Antibody variants against a Deinococcus IS3/IS911 transposase

The site on this IS3/IS911 transposase from Deinococcus poses a problem of mixed chemistry. Its helices and loops carry aliphatic side chains among both acids and bases, so an antibody has to cover nonpolar surface while compensating the charged groups it takes out of water. All the structures and outcomes here are computed rather than measured, with each predicted complex judged at its interface.

The target sequence is: MGKQRKVWSTDVKEAIVLSVLRGDLGVAEAARQHRVNESLIHTWKTQFLEAGRARLAGDRQDPGCHHPGTRE

The starting antibody Fv is: VH: QVQLVQSGAEVKKPGASVKVSCKASGYDFRKDSMNWVRQAPGQGLEWMGWIWPLADDTNYAQKVQGRVTMTADTSTSTAYMDLRSLRSDDTAVYYCARGASTRGVDTLDVWGQGTTVTVSS VL: DIVMTQTPLSLSVTPGQPASISCKSSQSLLDSDGVNVLYWYLQKPGQPPQLLIYKVSNRFSGVPDRFSGSGSGTDFTLKISRVEAEDVGIYYCMQDRGAHDTFGQGTKVEIK

Here is the predicted structure of the unmutated complex.
């Protein structure tokens, strides 16, 4: 009988990422306290910041919203 | 004011189980781990494990792995430690302690008053 | 698990004199952020433990400045520059670097 890989809720990922971004915990400390690999915390932090930047920039899938050299 | 209040003393026979409670107030119970530390008479401190209520996740010391279950009830802000198959060397004072996730202070900063558990035949 | 070894296990100190407690770990307590994950607690008679020093050298809120911590890697020291009657109790080092927290055996400090 095998065990499922751990799946973290969005609330948990957000709590961990915010604690690191606020400087409440270092990445190593957060990894120990929550039993999450450091590499995974770095991944969540990157994803969180990229999504946040995209939203602030108004990044949407608008048809025809291109600028010269647009990446498709 | 952060406060941890534990349940009263227990007397148990070998082979029984004990469940100690720790009621938290004055902070967001979900965000910090709750740790359990015990101290046998005349002995030092022994960390038993923690639960993180937000994730419902636990980490147990190897010595008690398989005999302990730590739970949390977020609706009452109460943590529980259930120790099974008690032995005489489980006689100790059991403390709960908050694992702070506060900037710079990332350790057991607030402790409960302790719960004496006596295991004797 | 990381073993924490304190020396001495007992100190008898004349009031106003310094005290020094050594704590050695079986593995380095330095984490990947460059932080030594080492803490000091005091348990006064009849009381639960209380935090004194976090991350080697930082005094917790309300801890007098006669308490200081130092060290790195595997060797750590707690110093009390002038021992007072209220400092009587058992001092513990603890590490949170490993998967499981562990305490030293404790050092009993008393006034002679």
């Amino acid at each position: 009988m095998g065990k499922q890989r751990k799946v973290w809720s969005t609330d948990v990922k957000e709590a961990i990422v915010l604690s690191v971004l606020r400087g409440d915990l270092g990445v190593a400390e957060a990894a120990r306290q929550h039993r999450v690999n450091e590499s995974l915390i770095h991944t969540w932090k990157t994803q969180f910041l990229e999504a946040g930047r995209a939203r602030l920039a108004g990044d949407r899938q608008d048809p025809g919203c291109h600028h010269p050299g647009t990446r498709e | 004011q952060v406060q941890l209040v534990q349940s009263g003393a227990e007397v148990k026979k070998p082979g029984a189980s004990v469940k100690v409670s720790c009621k938290a107030s004055g902070y967001d119970f979900r965000k910090d781990s709750m740790n359990w530390v015990r101290q046998a008479p005349g002995q030092g401190l022994e960390w038993m494990g923690w639960i993180w209520p937000l994730a419902d996740d636990t980490n147990y010391a190897q010595k008690v792995q398989g005999r302990v279950t730590m739970t949390a009830d977020t609706s009452t802000s109460t943590a529980y430690m259930d120790l099974r198959s008690l032995r005489s060397d489980d006689t100790a004072v059991y403390y709960c302690a908050r694992g702070a996730s506060t900037r710079g202070v990332d350790t057991l900063d607030v402790w409960g008053q302790g719960t004496t558990v006596t295991v004797s035949s | 698990d990381i073993v924490m070894t304190q020396t001495p296990l007992s100190l008898s100190v004349t009031p106003g004199q310094p005290a020094s407690i050594s704590c050695k770990s079986s593995q380095s307590l330095l984490d990947s952020d460059g932080v030594n994950v080492l803490y000091w607690y005091l348990q006064k008679p009849g009381q639960p433990p209380q935090l004194l020093i976090y991350k080697v050298s930082n005094r917790f809120s309300g801890v007098p400045d006669r308490f200081s911590g130092s060290g790195s890697g595997t060797d750590f020291t707690l110093k009390i520059s002038r021992v007072e009657a209220e400092d009587v109790g058992i001092y513990y080092c603890m590490q949170d670097r490993g998967a499981h927290d562990t305490f030293g055996q404790g050092t009993k400090v008393e006034i002679k």

Numbering runs sequentially along each chain and follows no antibody scheme. Antibody residues are marked heavy or light. Each step edits the incumbent, the best design so far, beginning with an Fv that cannot be placed reliably on the target.

The first step, heavy N59D in CDR-H2, leaves the calculation indifferent. An amide becomes an acid of similar size, but neither version has a trustworthy pose, so there are no contacts to interpret. The starting design stays.

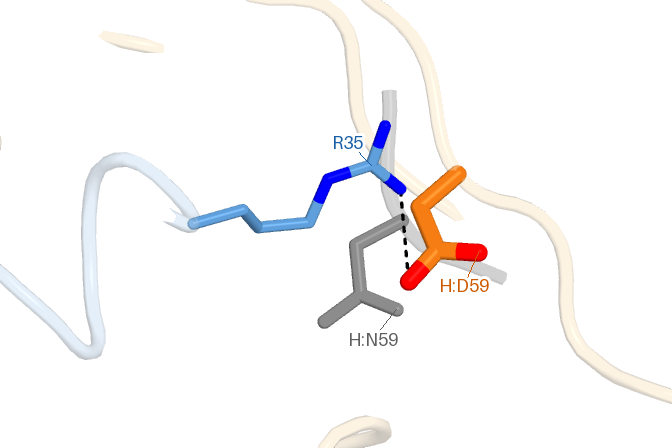
Heavy N59D is shown with target R35, with the old side chain gray, the new one orange and the target blue. Dashes in these pictures mark polar contacts in a single prediction; the discussion ignores those that don't recur across predictions.

Heavy S101D in CDR-H3, paired with light S32G in CDR-L1, underperforms in silico. One serine gives way to an acid and the other loses its side chain. With the complex still undefined, neither edit can be singled out.

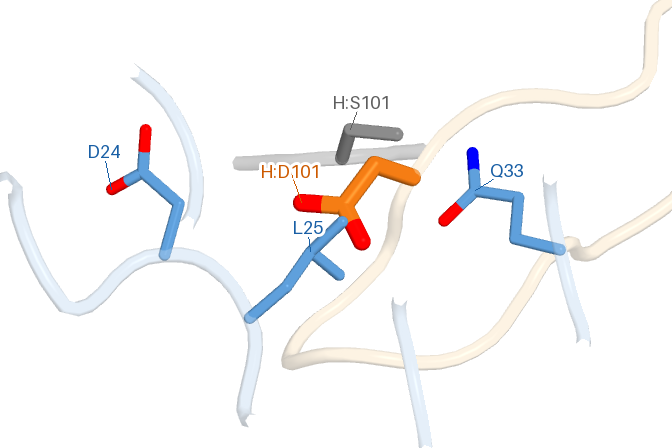
Heavy S101D is shown with target D24, L25 and Q33.

Heavy D57W in CDR-H2 is disfavored by the calculation. Trading a small acid for a large aromatic ring leaves the placement uncertain, and contacts offer no explanation.

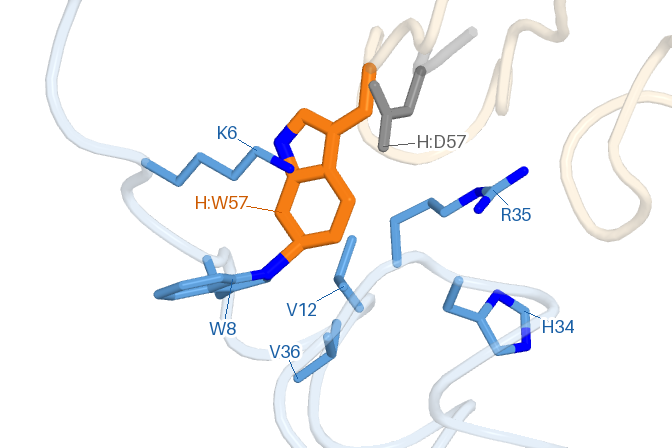
Heavy D57W appears among target residues including K6, W8, H34 and R35.

Heavy G99R in CDR-H3 outperforms the starting design in silico by a wide margin and becomes the incumbent. The Fv now takes a credible pose, with heavy R99 lying against target Q33. No salt bridge to the target is seen for the arginine, so the benefit may come from its long side chain filling space, or from a less flexible loop once glycine is gone.

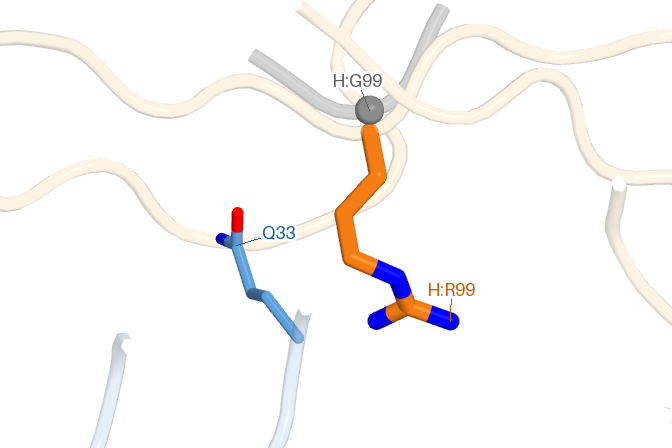
Heavy G99R is shown with target Q33.

On that background, heavy L54R in CDR-H2 comes out about level and is not kept. The leucine rests against target D11 and V12, while the arginine forms a salt bridge with D11 and contacts V12 and A15 on the same helix. Plausibly the new ion pair only repays the cost of desolvating and ordering a long charged side chain.

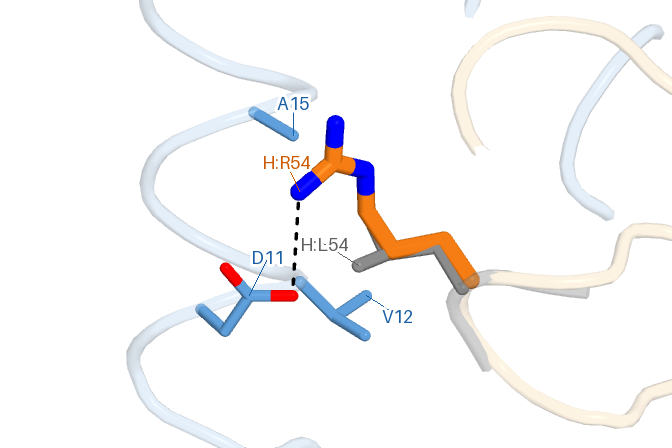
Heavy L54R is drawn with target D11, V12 and A15.

The calculation disfavors light S32M. The serine in CDR-L1 hydrogen bonds to target E38, whereas methionine merely leans against it. A carboxylate is better served by a hydroxyl than by a thioether, which probably accounts for the loss.

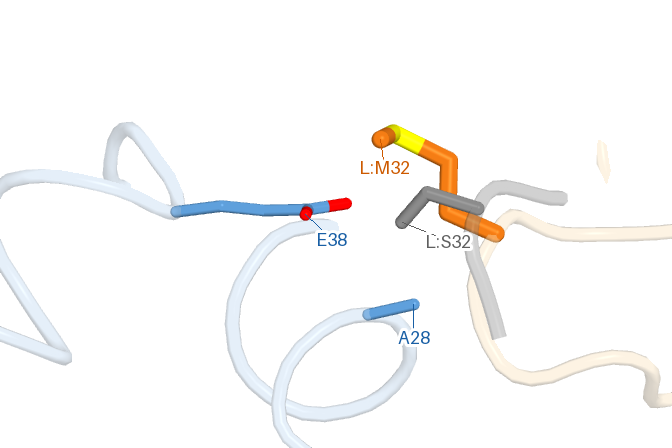
Light S32M is shown with target A28 and E38.

Heavy R103L in CDR-H3, combined with light S32G, underperforms badly in silico. In the incumbent, the arginine only grazes target D24 and the serine hydrogen bonds to target E38; the variant can no longer be placed with confidence. Losing that hydroxyl may contribute, as the methionine result suggests, but the heavy edit also removes a charge near an acid, and the effects cannot be separated.

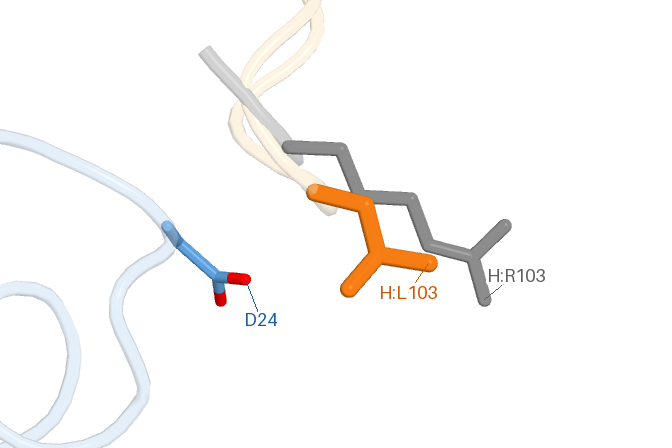
Heavy R103L is shown with target D24.

Heavy A55F in CDR-H2 is strongly disfavored by the calculation. The alanine just reaches target V12, and with phenylalanine there is no dependable pose. A faint contact need not mean spare room, and the ring is probably too large for this spot.

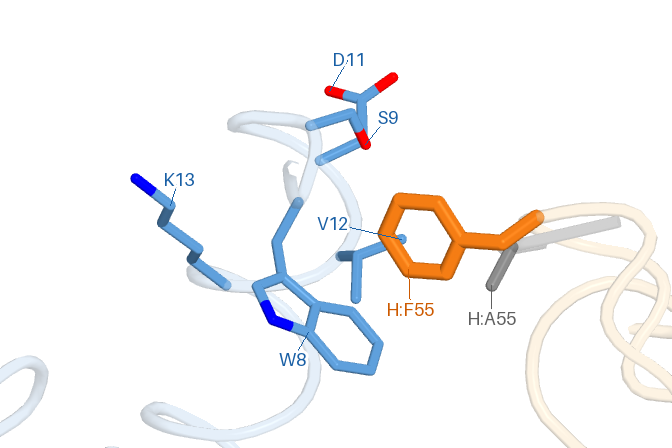
Heavy A55F, overlaid on the incumbent's pose, is shown with target W8, S9, D11, V12 and K13.

Heavy T58Y, further along CDR-H2, underperforms the incumbent in silico. Its main-chain hydrogen bond to target R35 survives, and the ring adds contact with target K3. Elsewhere, however, light R97 comes close to target R32, and repulsion between these arginines may outweigh the added packing.

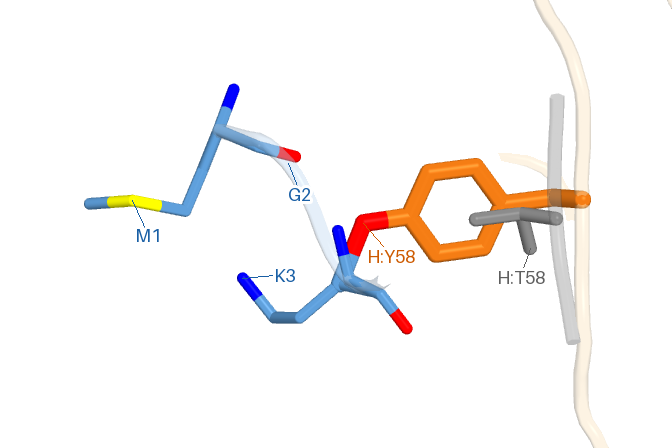
Heavy T58Y is drawn with target M1, G2 and K3.

The next step, heavy L54I, is disfavored by the calculation. Both isomers contact target D11 and V12, so the contacts alone do not explain it. Since arginine is tolerated here, the difficulty may be isoleucine's branching next to the backbone, which leucine and arginine both lack.

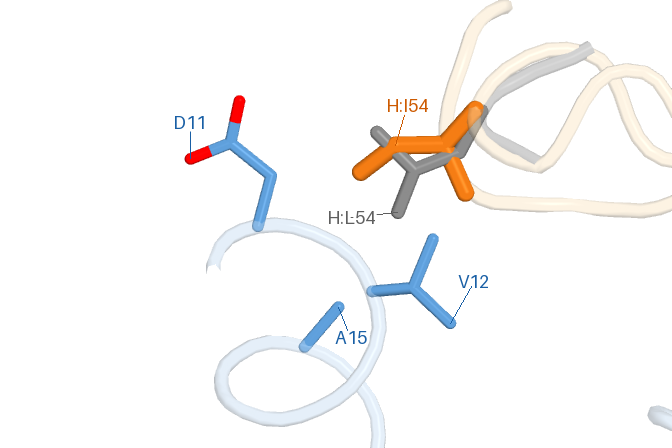
Heavy L54I is shown with target D11, V12 and A15.

With heavy W52T in CDR-H2, the design underperforms in silico. The tryptophan spreads across target V12, I16 and H34, while threonine manages only a glancing contact with target Q33. The main-chain hydrogen bond from heavy A100 to target Q33 goes, as does the salt bridge between light K55 and target E29. Like charges also approach, light D96 near target E29 and light R97 near target R32. The indole seems both to cover a hydrophobic patch and to set how the whole Fv sits.

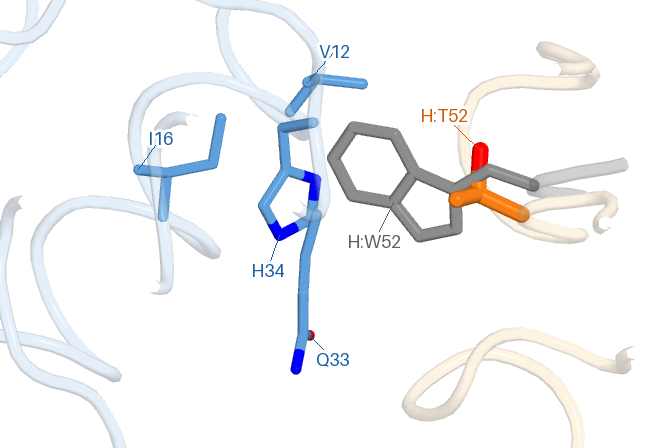
Heavy W52T appears with target V12, I16, Q33 and H34.

The calculation heavily disfavors light D33F in CDR-L1. The aspartate sits against target A28 and hydrogen bonds to its backbone, and the variant has no convincing placement. Exposed amides at the start of a helix suit a small carboxylate, so a phenyl ring probably adds bulk just where an acceptor is needed.

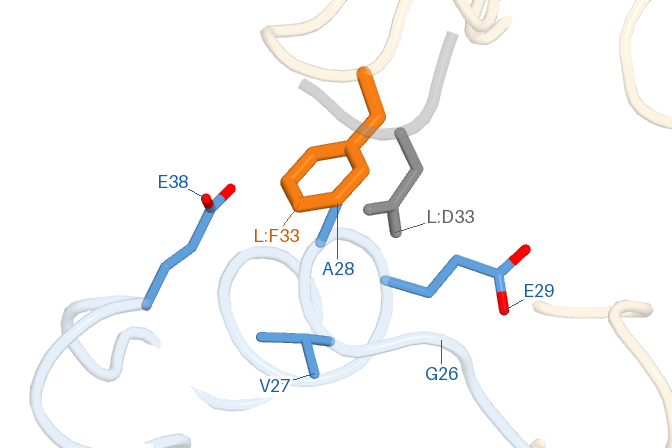
Light D33F is shown with target G26, V27, A28, E29 and E38.

Heavy D106G in CDR-H3 is favored by the calculation and joins heavy G99R in the incumbent. The aspartate makes a salt bridge with target R32, but also presses against the like-charged target E29. Glycine gives up both and keeps the main-chain hydrogen bond to target Q33, although heavy A100 loses its own bond to that residue. Relief of the repulsion appears to be worth more than the interactions surrendered.

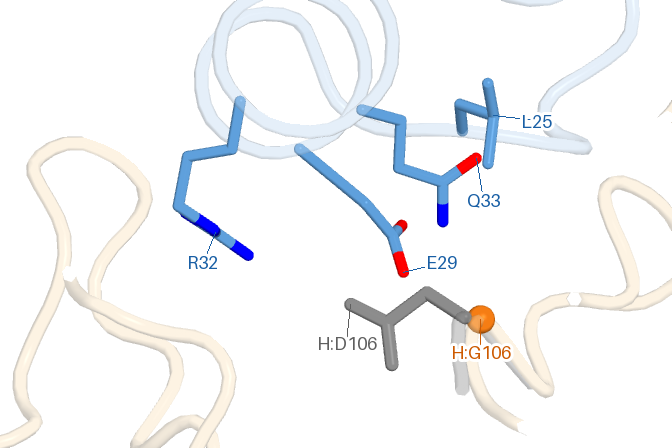
Heavy D106G is drawn with target L25, E29, R32 and Q33.

Light R97I in CDR-L3 makes no appreciable difference in silico, and the incumbent stands. Either side chain only skims target R32, which suggests that the position is peripheral in this pose.

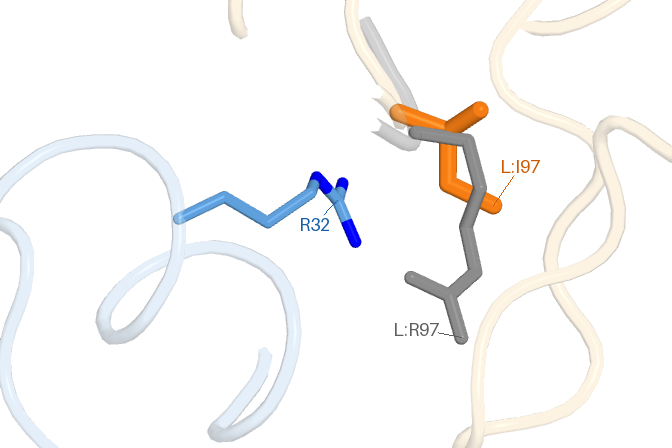
Light R97I is shown with target R32.

Together, heavy R103H and light V37D underperform in silico. The histidine preserves the main-chain hydrogen bond to target D24. In CDR-L1, the aspartate keeps valine's contact with target R32 and adds a salt bridge; light D96 also pairs with that arginine, and light D33 gains contact with target G26. Against this, heavy S101 loses its packing with target L25, and light D31 its packing with target R32. Crowding acids around one arginine may cost more than it returns, though neither edit is tested alone.

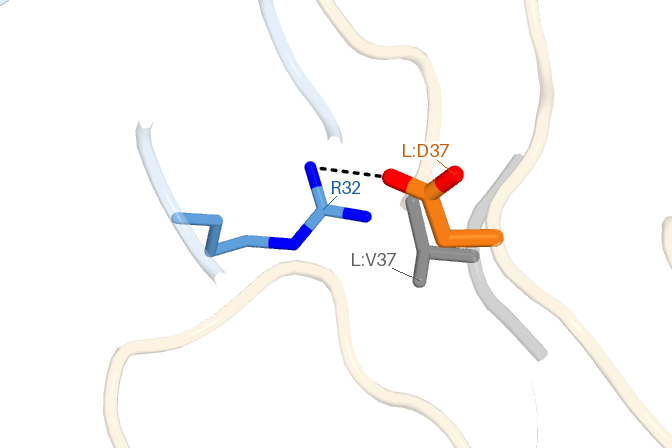
Light V37D is shown with target R32.

Light D31Y with light D33K is sharply disfavored by the calculation. In the incumbent, light D31 lies against target A28 and R32 and forms a salt bridge with the latter, while light D33 hydrogen bonds to the backbone of target V27 and A28. With both replaced, the pose becomes unreliable. Neither new side chain can mimic a carboxylate, a likely cause that agrees with light D33F, but each edit's share is unknown.

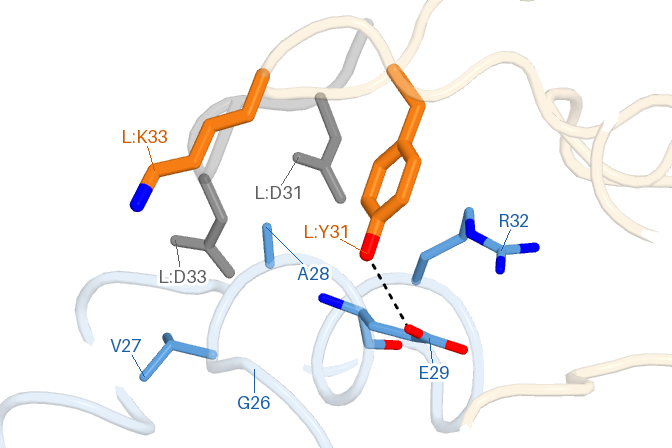
Light D31Y and D33K appear with target G26, V27, A28, E29 and R32.

Heavy K31Y and heavy S33T, both in CDR-H1, outperform the incumbent in silico and are carried forward. Neither original residue has a consistent contact with the target. Now the tyrosine rests on target A15 and the threonine brushes target Q33, while heavy W50 gains contact with target H34 and heavy A100 recovers its hydrogen bond to target Q33. Wider coverage of the nonpolar helix face is a reasonable explanation, but the credit belongs to the pair.

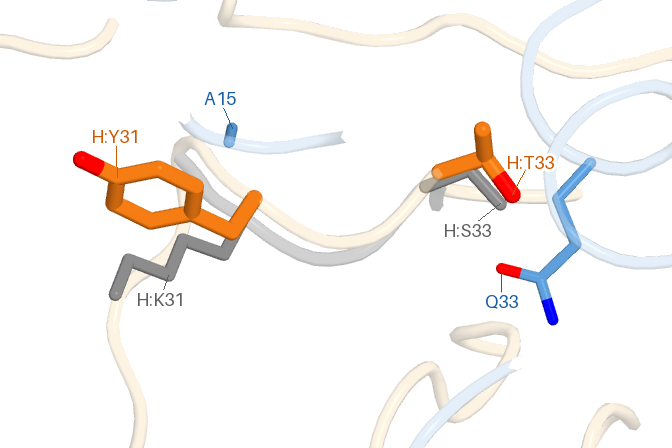
Heavy K31Y and S33T are shown with target A15 and Q33.

The best design of the series therefore carries heavy K31Y, S33T, G99R and D106G, with the light chain unchanged. It far outperforms the start in silico, although confidence in its predicted interface is only moderate.

Its sequence is: VH: QVQLVQSGAEVKKPGASVKVSCKASGYDFRYDTMNWVRQAPGQGLEWMGWIWPLADDTNYAQKVQGRVTMTADTSTSTAYMDLRSLRSDDTAVYYCARRASTRGVGTLDVWGQGTTVTVSS VL: DIVMTQTPLSLSVTPGQPASISCKSSQSLLDSDGVNVLYWYLQKPGQPPQLLIYKVSNRFSGVPDRFSGSGSGTDFTLKISRVEAEDVGIYYCMQDRGAHDTFGQGTKVEIK

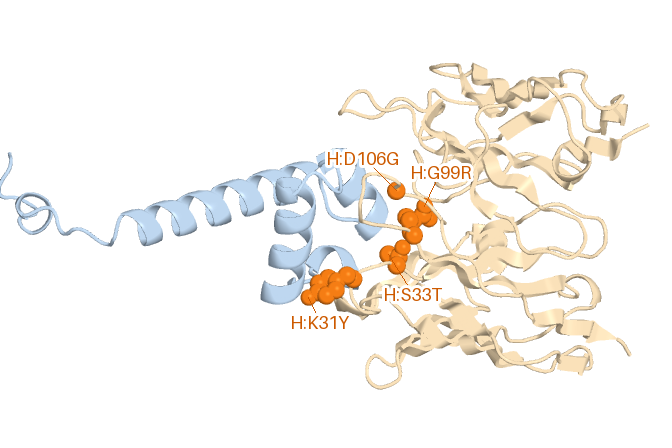
The whole final complex is shown with the target pale blue, the binder pale orange and the side chains that differ from the start as orange spheres.

The predictions favor a binder that meets the nonpolar part of this site with the heavy chain. That means a large aromatic at heavy 52 over target V12, I16 and H34, supported by heavy W50, and heavy Y31 on target A15, introduced together with heavy T33. Heavy 54 accepts leucine or arginine better than isoleucine, and heavy 55 is best left small. At the polar edge of the final model, heavy D57 pairs with target K6, and heavy T58 and N59 hydrogen bond to target R35. In CDR-H3, which runs along target D24, L25 and Q33, the preference is for arginine over glycine at heavy 99 and glycine over aspartate at heavy 106.

From the light chain, the predictions favor small, precisely placed polar groups: light D31 against target R32, a hydroxyl at light 32 for target E38, and light D33 on the backbone of target V27 and A28. Light K55 supplies the countercharge for target E29. They argue against bulky replacements at light 31 to 33, a small residue at heavy 52 and an acid beside target E29. An extra salt bridge is not enough to improve predicted binding here, where opposite charges lie so close that a partner for one can repel its neighbor.